The target was a nucleotide pyrophosphohydrolase from Cyanophyceae, with the sequence: MTAIGIKPSTFLPQGLRLERTHNLTLFKFTDELGERMQTLLDKKKDDQLTPDETLELEAIGELDDIFSYINAVMMAALPATTLEQTTNAQQT

The starting design was a 66-residue minibinder: SPEAEAKKIRMLEIAQDIYDYLEEELKKLQEKLAAGIDVPQTKEDIETLQQFLRQIAIKMAVVAAQ

All structures and binding outcomes were computational predictions, and none was measured.

The site on the target was largely hydrophobic. Helices contributed P8, S9 and L12, along with a face made of E62, L63, I66, F67, Y69, I70, V73 and M74. Strands supplied L16, L18, R20, T25 and F27, and loops added K7, P13, N23 and L24.

The binder met this surface with two helices. On the first, I14, I18, Y21 and L22 made mostly nonpolar contacts, while R10 and D17 formed salt bridges with target E62 and K7. The second ran from target R20 past F27 and I70 to Y69. Each variant carried a single swap and was compared with the working design, meaning the best design up to that point.

Predicted binding by the Q55L variant resembled that of the starting design. On the second helix, Q55 lay against target V73, and leucine kept that contact while also reaching M74. Elsewhere, binder I18 lost touch with target F67. The more hydrophobic side chain brought no net benefit, and the glutamine was retained.

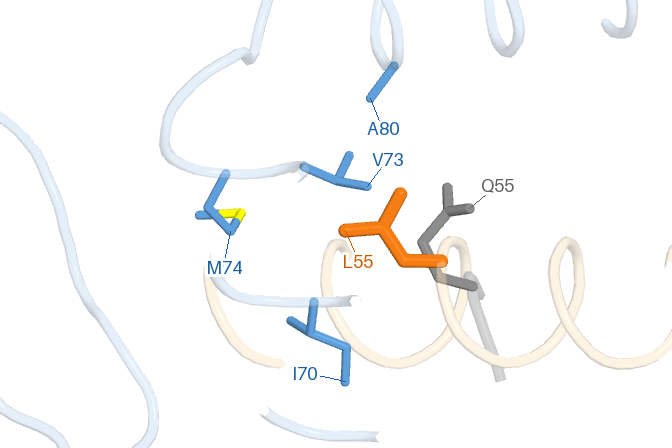
Q55L near target I70, V73, M74 and A80, with the old side chain in gray, the new one in orange and target residues in blue. Dashes in these pictures mark polar contacts in a single prediction; some don't hold up in repeat predictions, and the text doesn't count them.

Modelling F52A suggested far better binding to the target. The phenylalanine, midway along the second helix, had contacted target L26, F27, I70 and M74, whereas alanine sat against target L18 and F27 in a shifted pose. Binder M11 now met target Y69, binder I18 reached target L12, and binder E47 formed a salt bridge with target R20. Binder D17 gave up its hydrogen bonds to target S9 and its packing against K7. The large ring, despite its many contacts, had probably kept the helices from settling into a better fit. This variant became the working design.

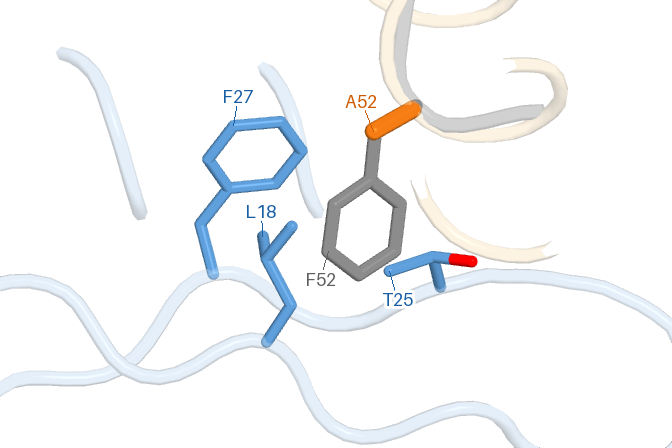
F52A near target L18, T25 and F27, with the old binder laid onto the new pose.

K59V was predicted to make the binder stick more tightly. Toward the end of the second helix, lysine had rested on target Y69 and V73, and valine kept both while adding I70. Binder I58 also reached target M74, and new hydrogen bonds joined binder Q51 to the backbone of target T25 and binder Q66 to target Y69. A compact nonpolar side chain plausibly suited this hydrophobic face better than a long, charged one. The swap joined F52A in the working design.

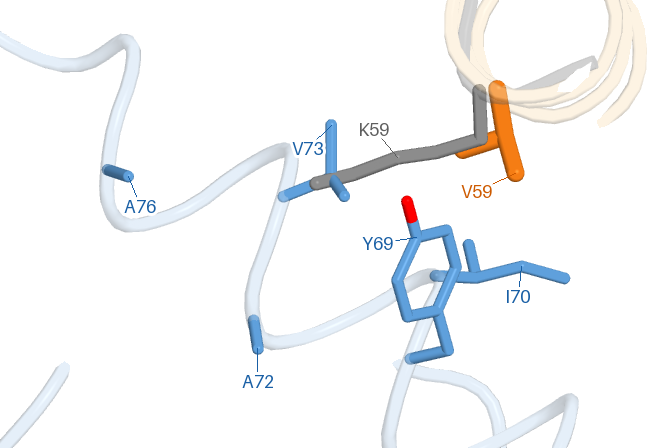
K59V beside target Y69, I70, A72, V73 and A76.

With Q55F in place, computed binding was weaker than for the working design. In the current pose, binder Q55 lay against target L24, T25 and M74 and hydrogen-bonded to the T25 backbone. Phenylalanine, which cannot form that bond, touched only M74 and A77. The salt bridge from binder E47 to target R20 also disappeared, as did the packing of binder Q51 and I58 against target L24 and M74. The glutamine appeared to help tie the second helix to the target strand.

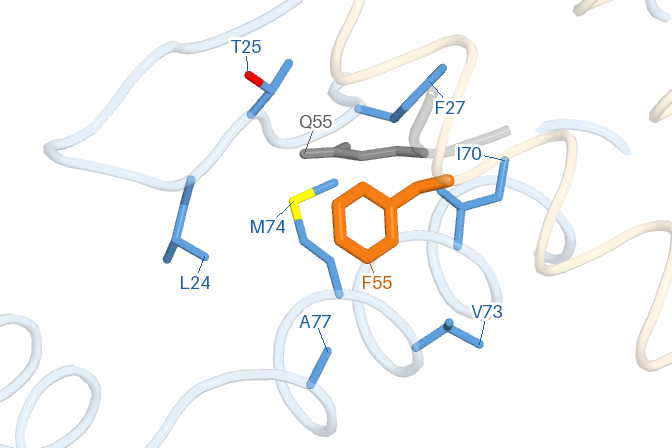
Q55F among target L24, T25, F27, I70, V73, M74 and A77.

Y21M left the binder's modelled hold on the target far looser. On the first helix, Y21 covered target L12 and P13, and methionine touched the same residues. Binder L22 and E25 gained contacts with target L16 and P13, while binder Q51 lost its bond to the target T25 backbone. These changes did not readily explain so large a drop, although a flat, rigid ring may fit against proline and leucine better than a flexible chain does.

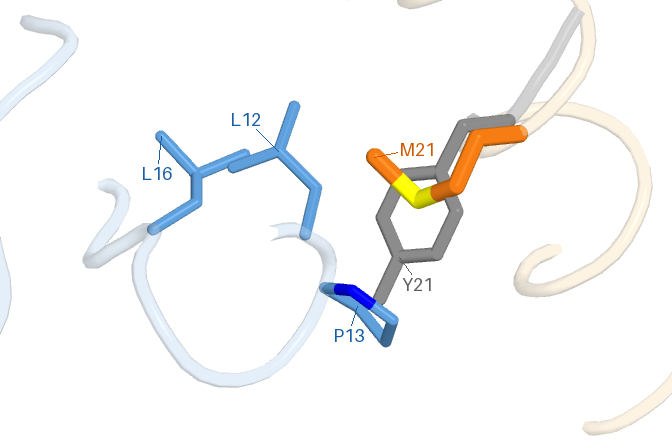
Y21M next to target L12, P13 and L16.

Predicted affinity following I18V stayed close to that of the working design. Binder I18, on the first helix, reached into a cluster formed by target L12, L63, I66 and F67. The shorter valine kept only L12, while binder L22 picked up target L16. The full reach of isoleucine seemed dispensable, but the swap offered no advantage and was not kept.

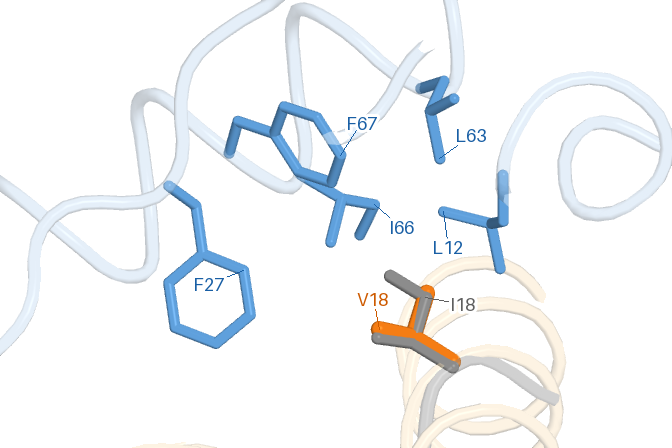
I18V facing target L12, F27, L63, I66 and F67.

Computed binding by the I58F variant was similar to that of the working design. On the second helix, I58 touched only target M74, and phenylalanine extended to V73 and A77 as well. Binder Q51 lost its hydrogen bond to the target T25 backbone. Covering more of the target helix gave no evident gain, so isoleucine stayed.

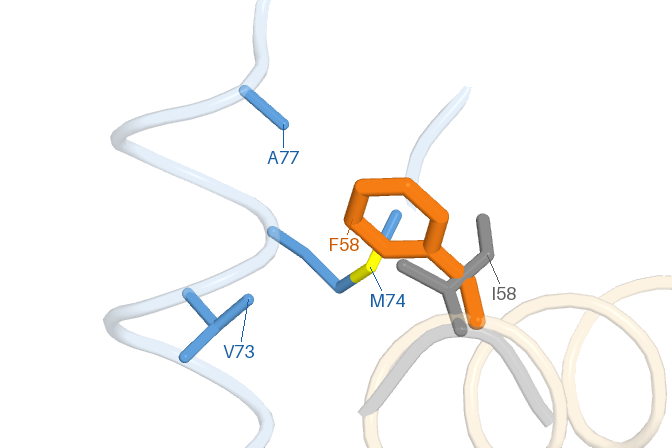
I58F alongside target V73, M74 and A77.

Modelling I58V suggested essentially unchanged binding. Valine preserved the contact with target M74 despite being one carbon smaller, so a modest side chain was apparently enough at this position. The working design remained the same.

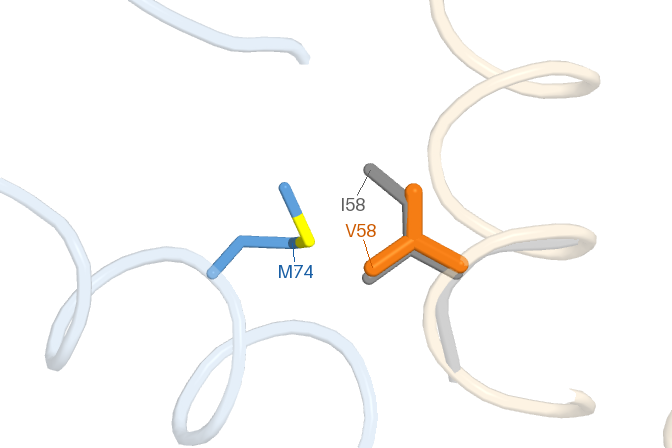
I58V beside target M74.

D17L was expected to make the binder stick less tightly. On the first helix, D17 formed a salt bridge with target K7, which leucine exchanged for simple packing against S9. The loss of charge pairing was the likely cause, since a nonpolar side chain has little to offer a lysine and a serine. The aspartate was kept.

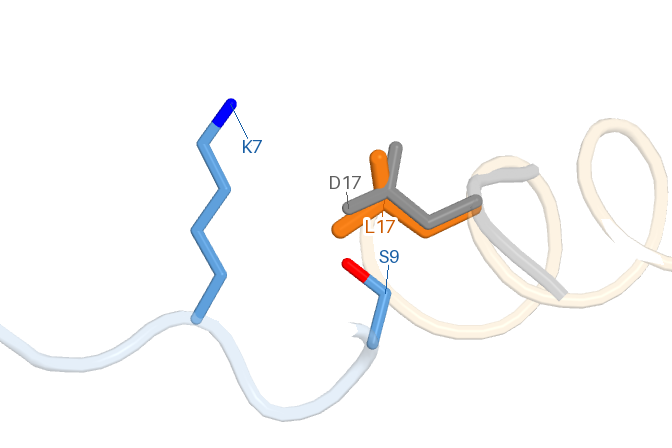
D17L near target K7 and S9.

With E44W in place, predicted binding was about the same as for the working design. Early in the second helix, E44 only grazed target R20. Tryptophan lay against that arginine and made a backbone hydrogen bond with it. Aromatic rings often pair well with arginine, but the added contacts produced no clear benefit, and the swap was set aside.

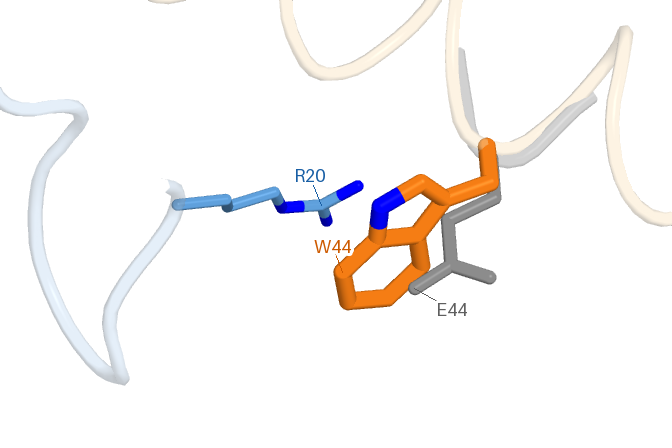
E44W next to target R20.

Y21D left the computed grip on the target far looser. Aspartate gave up the packing of tyrosine against target L12 and P13 and scarcely reached S9 and L12. Binder D17 lost its salt bridge to target K7, binder L22 left target F27, and binder Q51 lost its bond to the target T25 backbone. New contacts from binder L22 and E25 to target L16 and P13 did not compensate. Together with Y21M, this suggested that the patch favored a broad aromatic side chain.

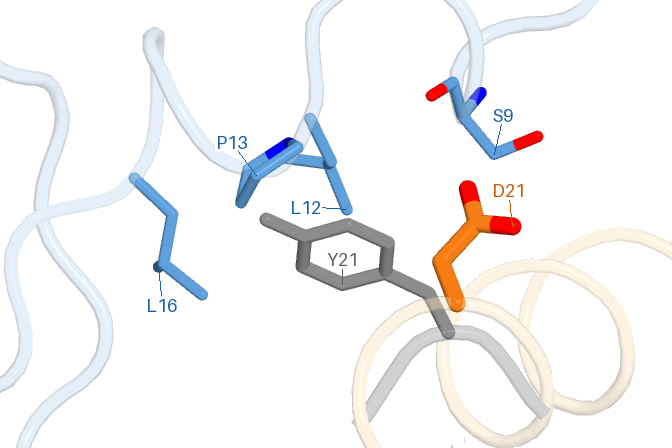
Y21D near target S9, L12, P13 and L16.

Modelled affinity was roughly maintained following Q51M. On the second helix, Q51 hydrogen-bonded to the backbone of target N23 and T25 and to the T25 side chain, and it also touched L24. Methionine lay against the same residues without any of those bonds. Packing may have replaced them, or they may have been worth little in competition with water. Glutamine remained in the working design.

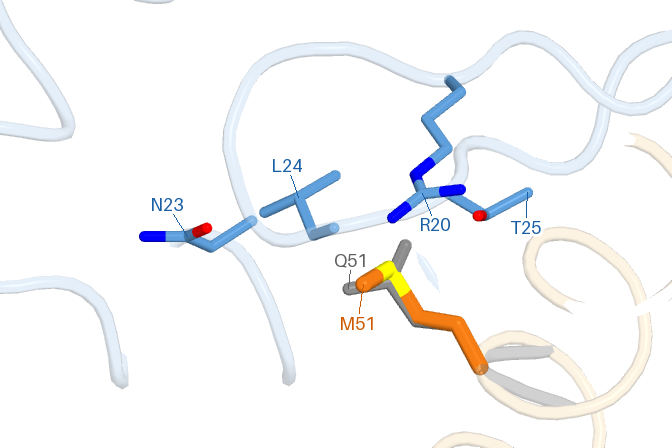
Q51M alongside target R20, N23, L24 and T25.

L22Y was predicted to make the binder stick far less tightly. Leucine, on the first helix, had rested against target F27, whereas tyrosine met target L12 and L18 instead. Binder I18 lost target I66, and binder Q51 traded its bond to the target T25 backbone for one to R20. Binder D17 regained its hydrogen bonds to target S9. The larger ring, with its polar hydroxyl, probably fitted poorly in this hydrophobic space and disturbed the surrounding packing.

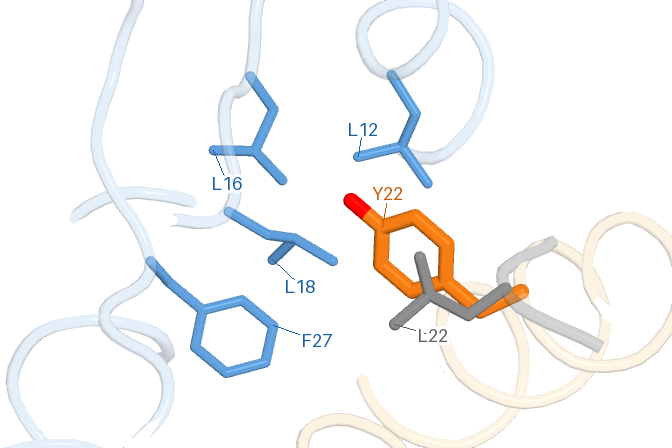
L22Y among target L12, L16, L18 and F27.

With I18T in place, computed binding was close to that of the working design, which was kept. Like valine, threonine retained target L12 but lost L63, I66 and F67, while binder L22 gained target L16. The position evidently accepted a small branched side chain even when it carried a hydroxyl.

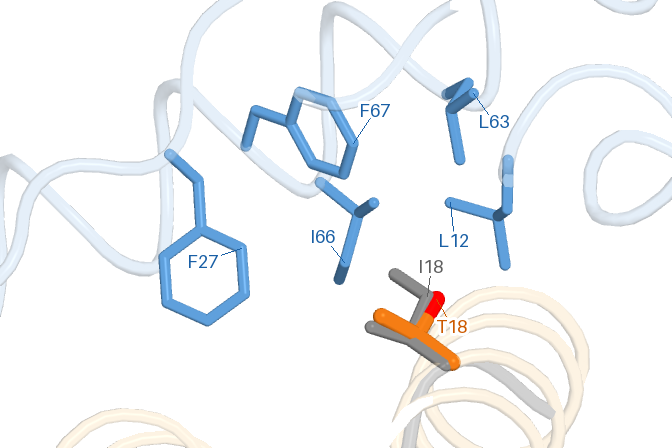
I18T facing target L12, F27, L63, I66 and F67.

I18K loosened the predicted hold on the target greatly. Lysine hydrogen-bonded to target Q14 and kept only F67 from the hydrophobic cluster. Along the first helix, binder I14 lost target P8, binder D17 lost its salt bridge to target K7, and binder Y21 lost target L12, although binder V59 on the other helix gained target M74. Because valine and threonine had shed contacts harmlessly, the likelier problem was a long, charged side chain in a nonpolar setting, which unsettled its neighbors.

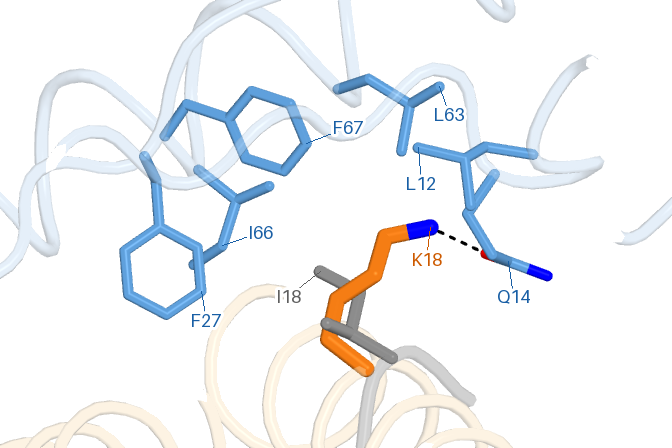
I18K among target L12, Q14, F27, L63, I66 and F67.

Expected affinity following I58T was about level with that of the working design. Threonine touched target M74, as isoleucine, valine and phenylalanine had. The position seemed indifferent to size and to mild polarity, and the swap was not carried forward.

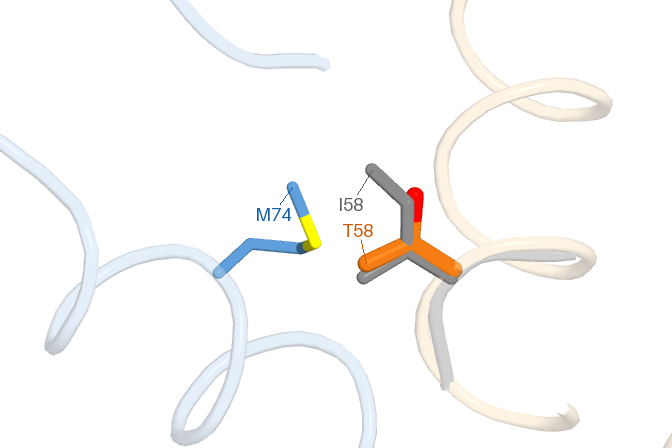
I58T beside target M74.

Modelled binding by the I18L variant resembled that of the working design. Leucine kept target L12 and F67 and exchanged L63 and I66 for F27, while binder L22 again reached target L16. The result fitted the view that several uncharged shapes could occupy this position, and isoleucine was left in place.

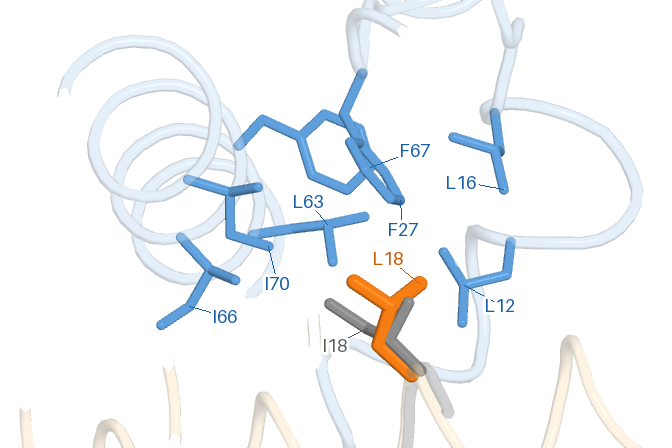
I18L facing target L12, L16, F27, L63, I66, F67 and I70.

Calculations on Q55M suggested poorer binding to the target. Methionine kept the contact with target M74 but lost L24, T25 and the hydrogen bond to the T25 backbone. As with Q55F, binder Q51 and I58 no longer packed against target L24 and M74. Methionine is close to glutamine in size, which pointed to the amide as the useful feature. The neutral Q55L swap had been made in the earlier pose, where Q55 had no such bond to lose.

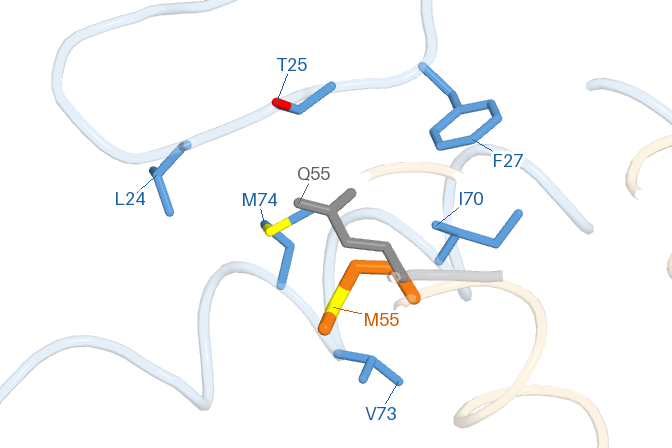
Q55M among target L24, T25, F27, I70, V73 and M74.

Q51S was predicted to leave the binder sticking much as before. Serine kept a hydrogen bond to the side chain of target T25 but lost the backbone bonds to N23 and T25 and the contact with L24. Along with Q51M, this implied that the polar network of binder Q51 contributed less than its extent suggested. The working design was unchanged.

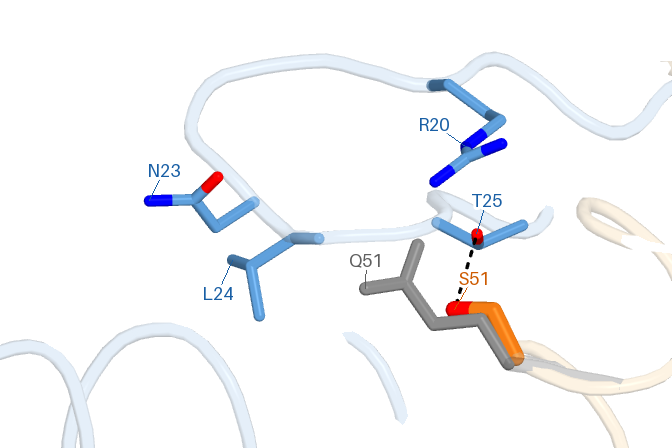
Q51S alongside target R20, N23, L24 and T25.

The best design overall was F52A/K59V, which ranked far above the start in predicted binding and had a confidently modelled interface: SPEAEAKKIRMLEIAQDIYDYLEEELKKLQEKLAAGIDVPQTKEDIETLQQALRQIAIVMAVVAAQ

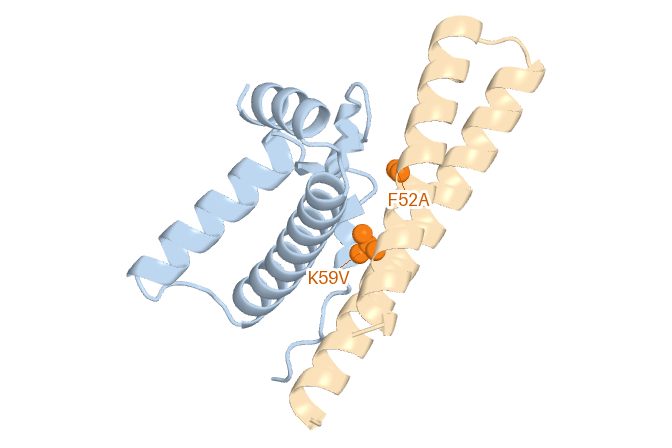
The final complex, with the target in pale blue, the binder in pale orange and the F52A/K59V side chains as orange spheres.

Taken together, the predictions favored a binder that fitted closely against the hydrophobic site and kept a few specific polar contacts. On the first helix, they favored the aromatic Y21 over target L12 and P13, the aliphatic L22 against target F27, and the acidic D17 opposite target K7. Binder position 18 accepted isoleucine, leucine, valine or threonine. Binder R10, M11 and I14 also contacted the target helices, but they were never varied, so their importance remained untested.

On the second helix, the predictions favored a small side chain at position 52, facing target L18 and F27, and a compact nonpolar one at 59, against target Y69, I70 and V73. In that pose, glutamine was preferred at 55, where it could bond to the target T25 backbone. Binder positions 44, 51 and 58 tolerated every swap tried, but none of those swaps helped.

The predictions argued most strongly against a bulky ring at binder position 22 or 52, lysine at 18, and loss of the ring at 21. They also disfavored hydrophobic replacements for binder D17 and, in the final pose, Q55. A longer list of contacts was an unreliable guide, since the largest predicted gain came from cutting a well-connected phenylalanine down to alanine.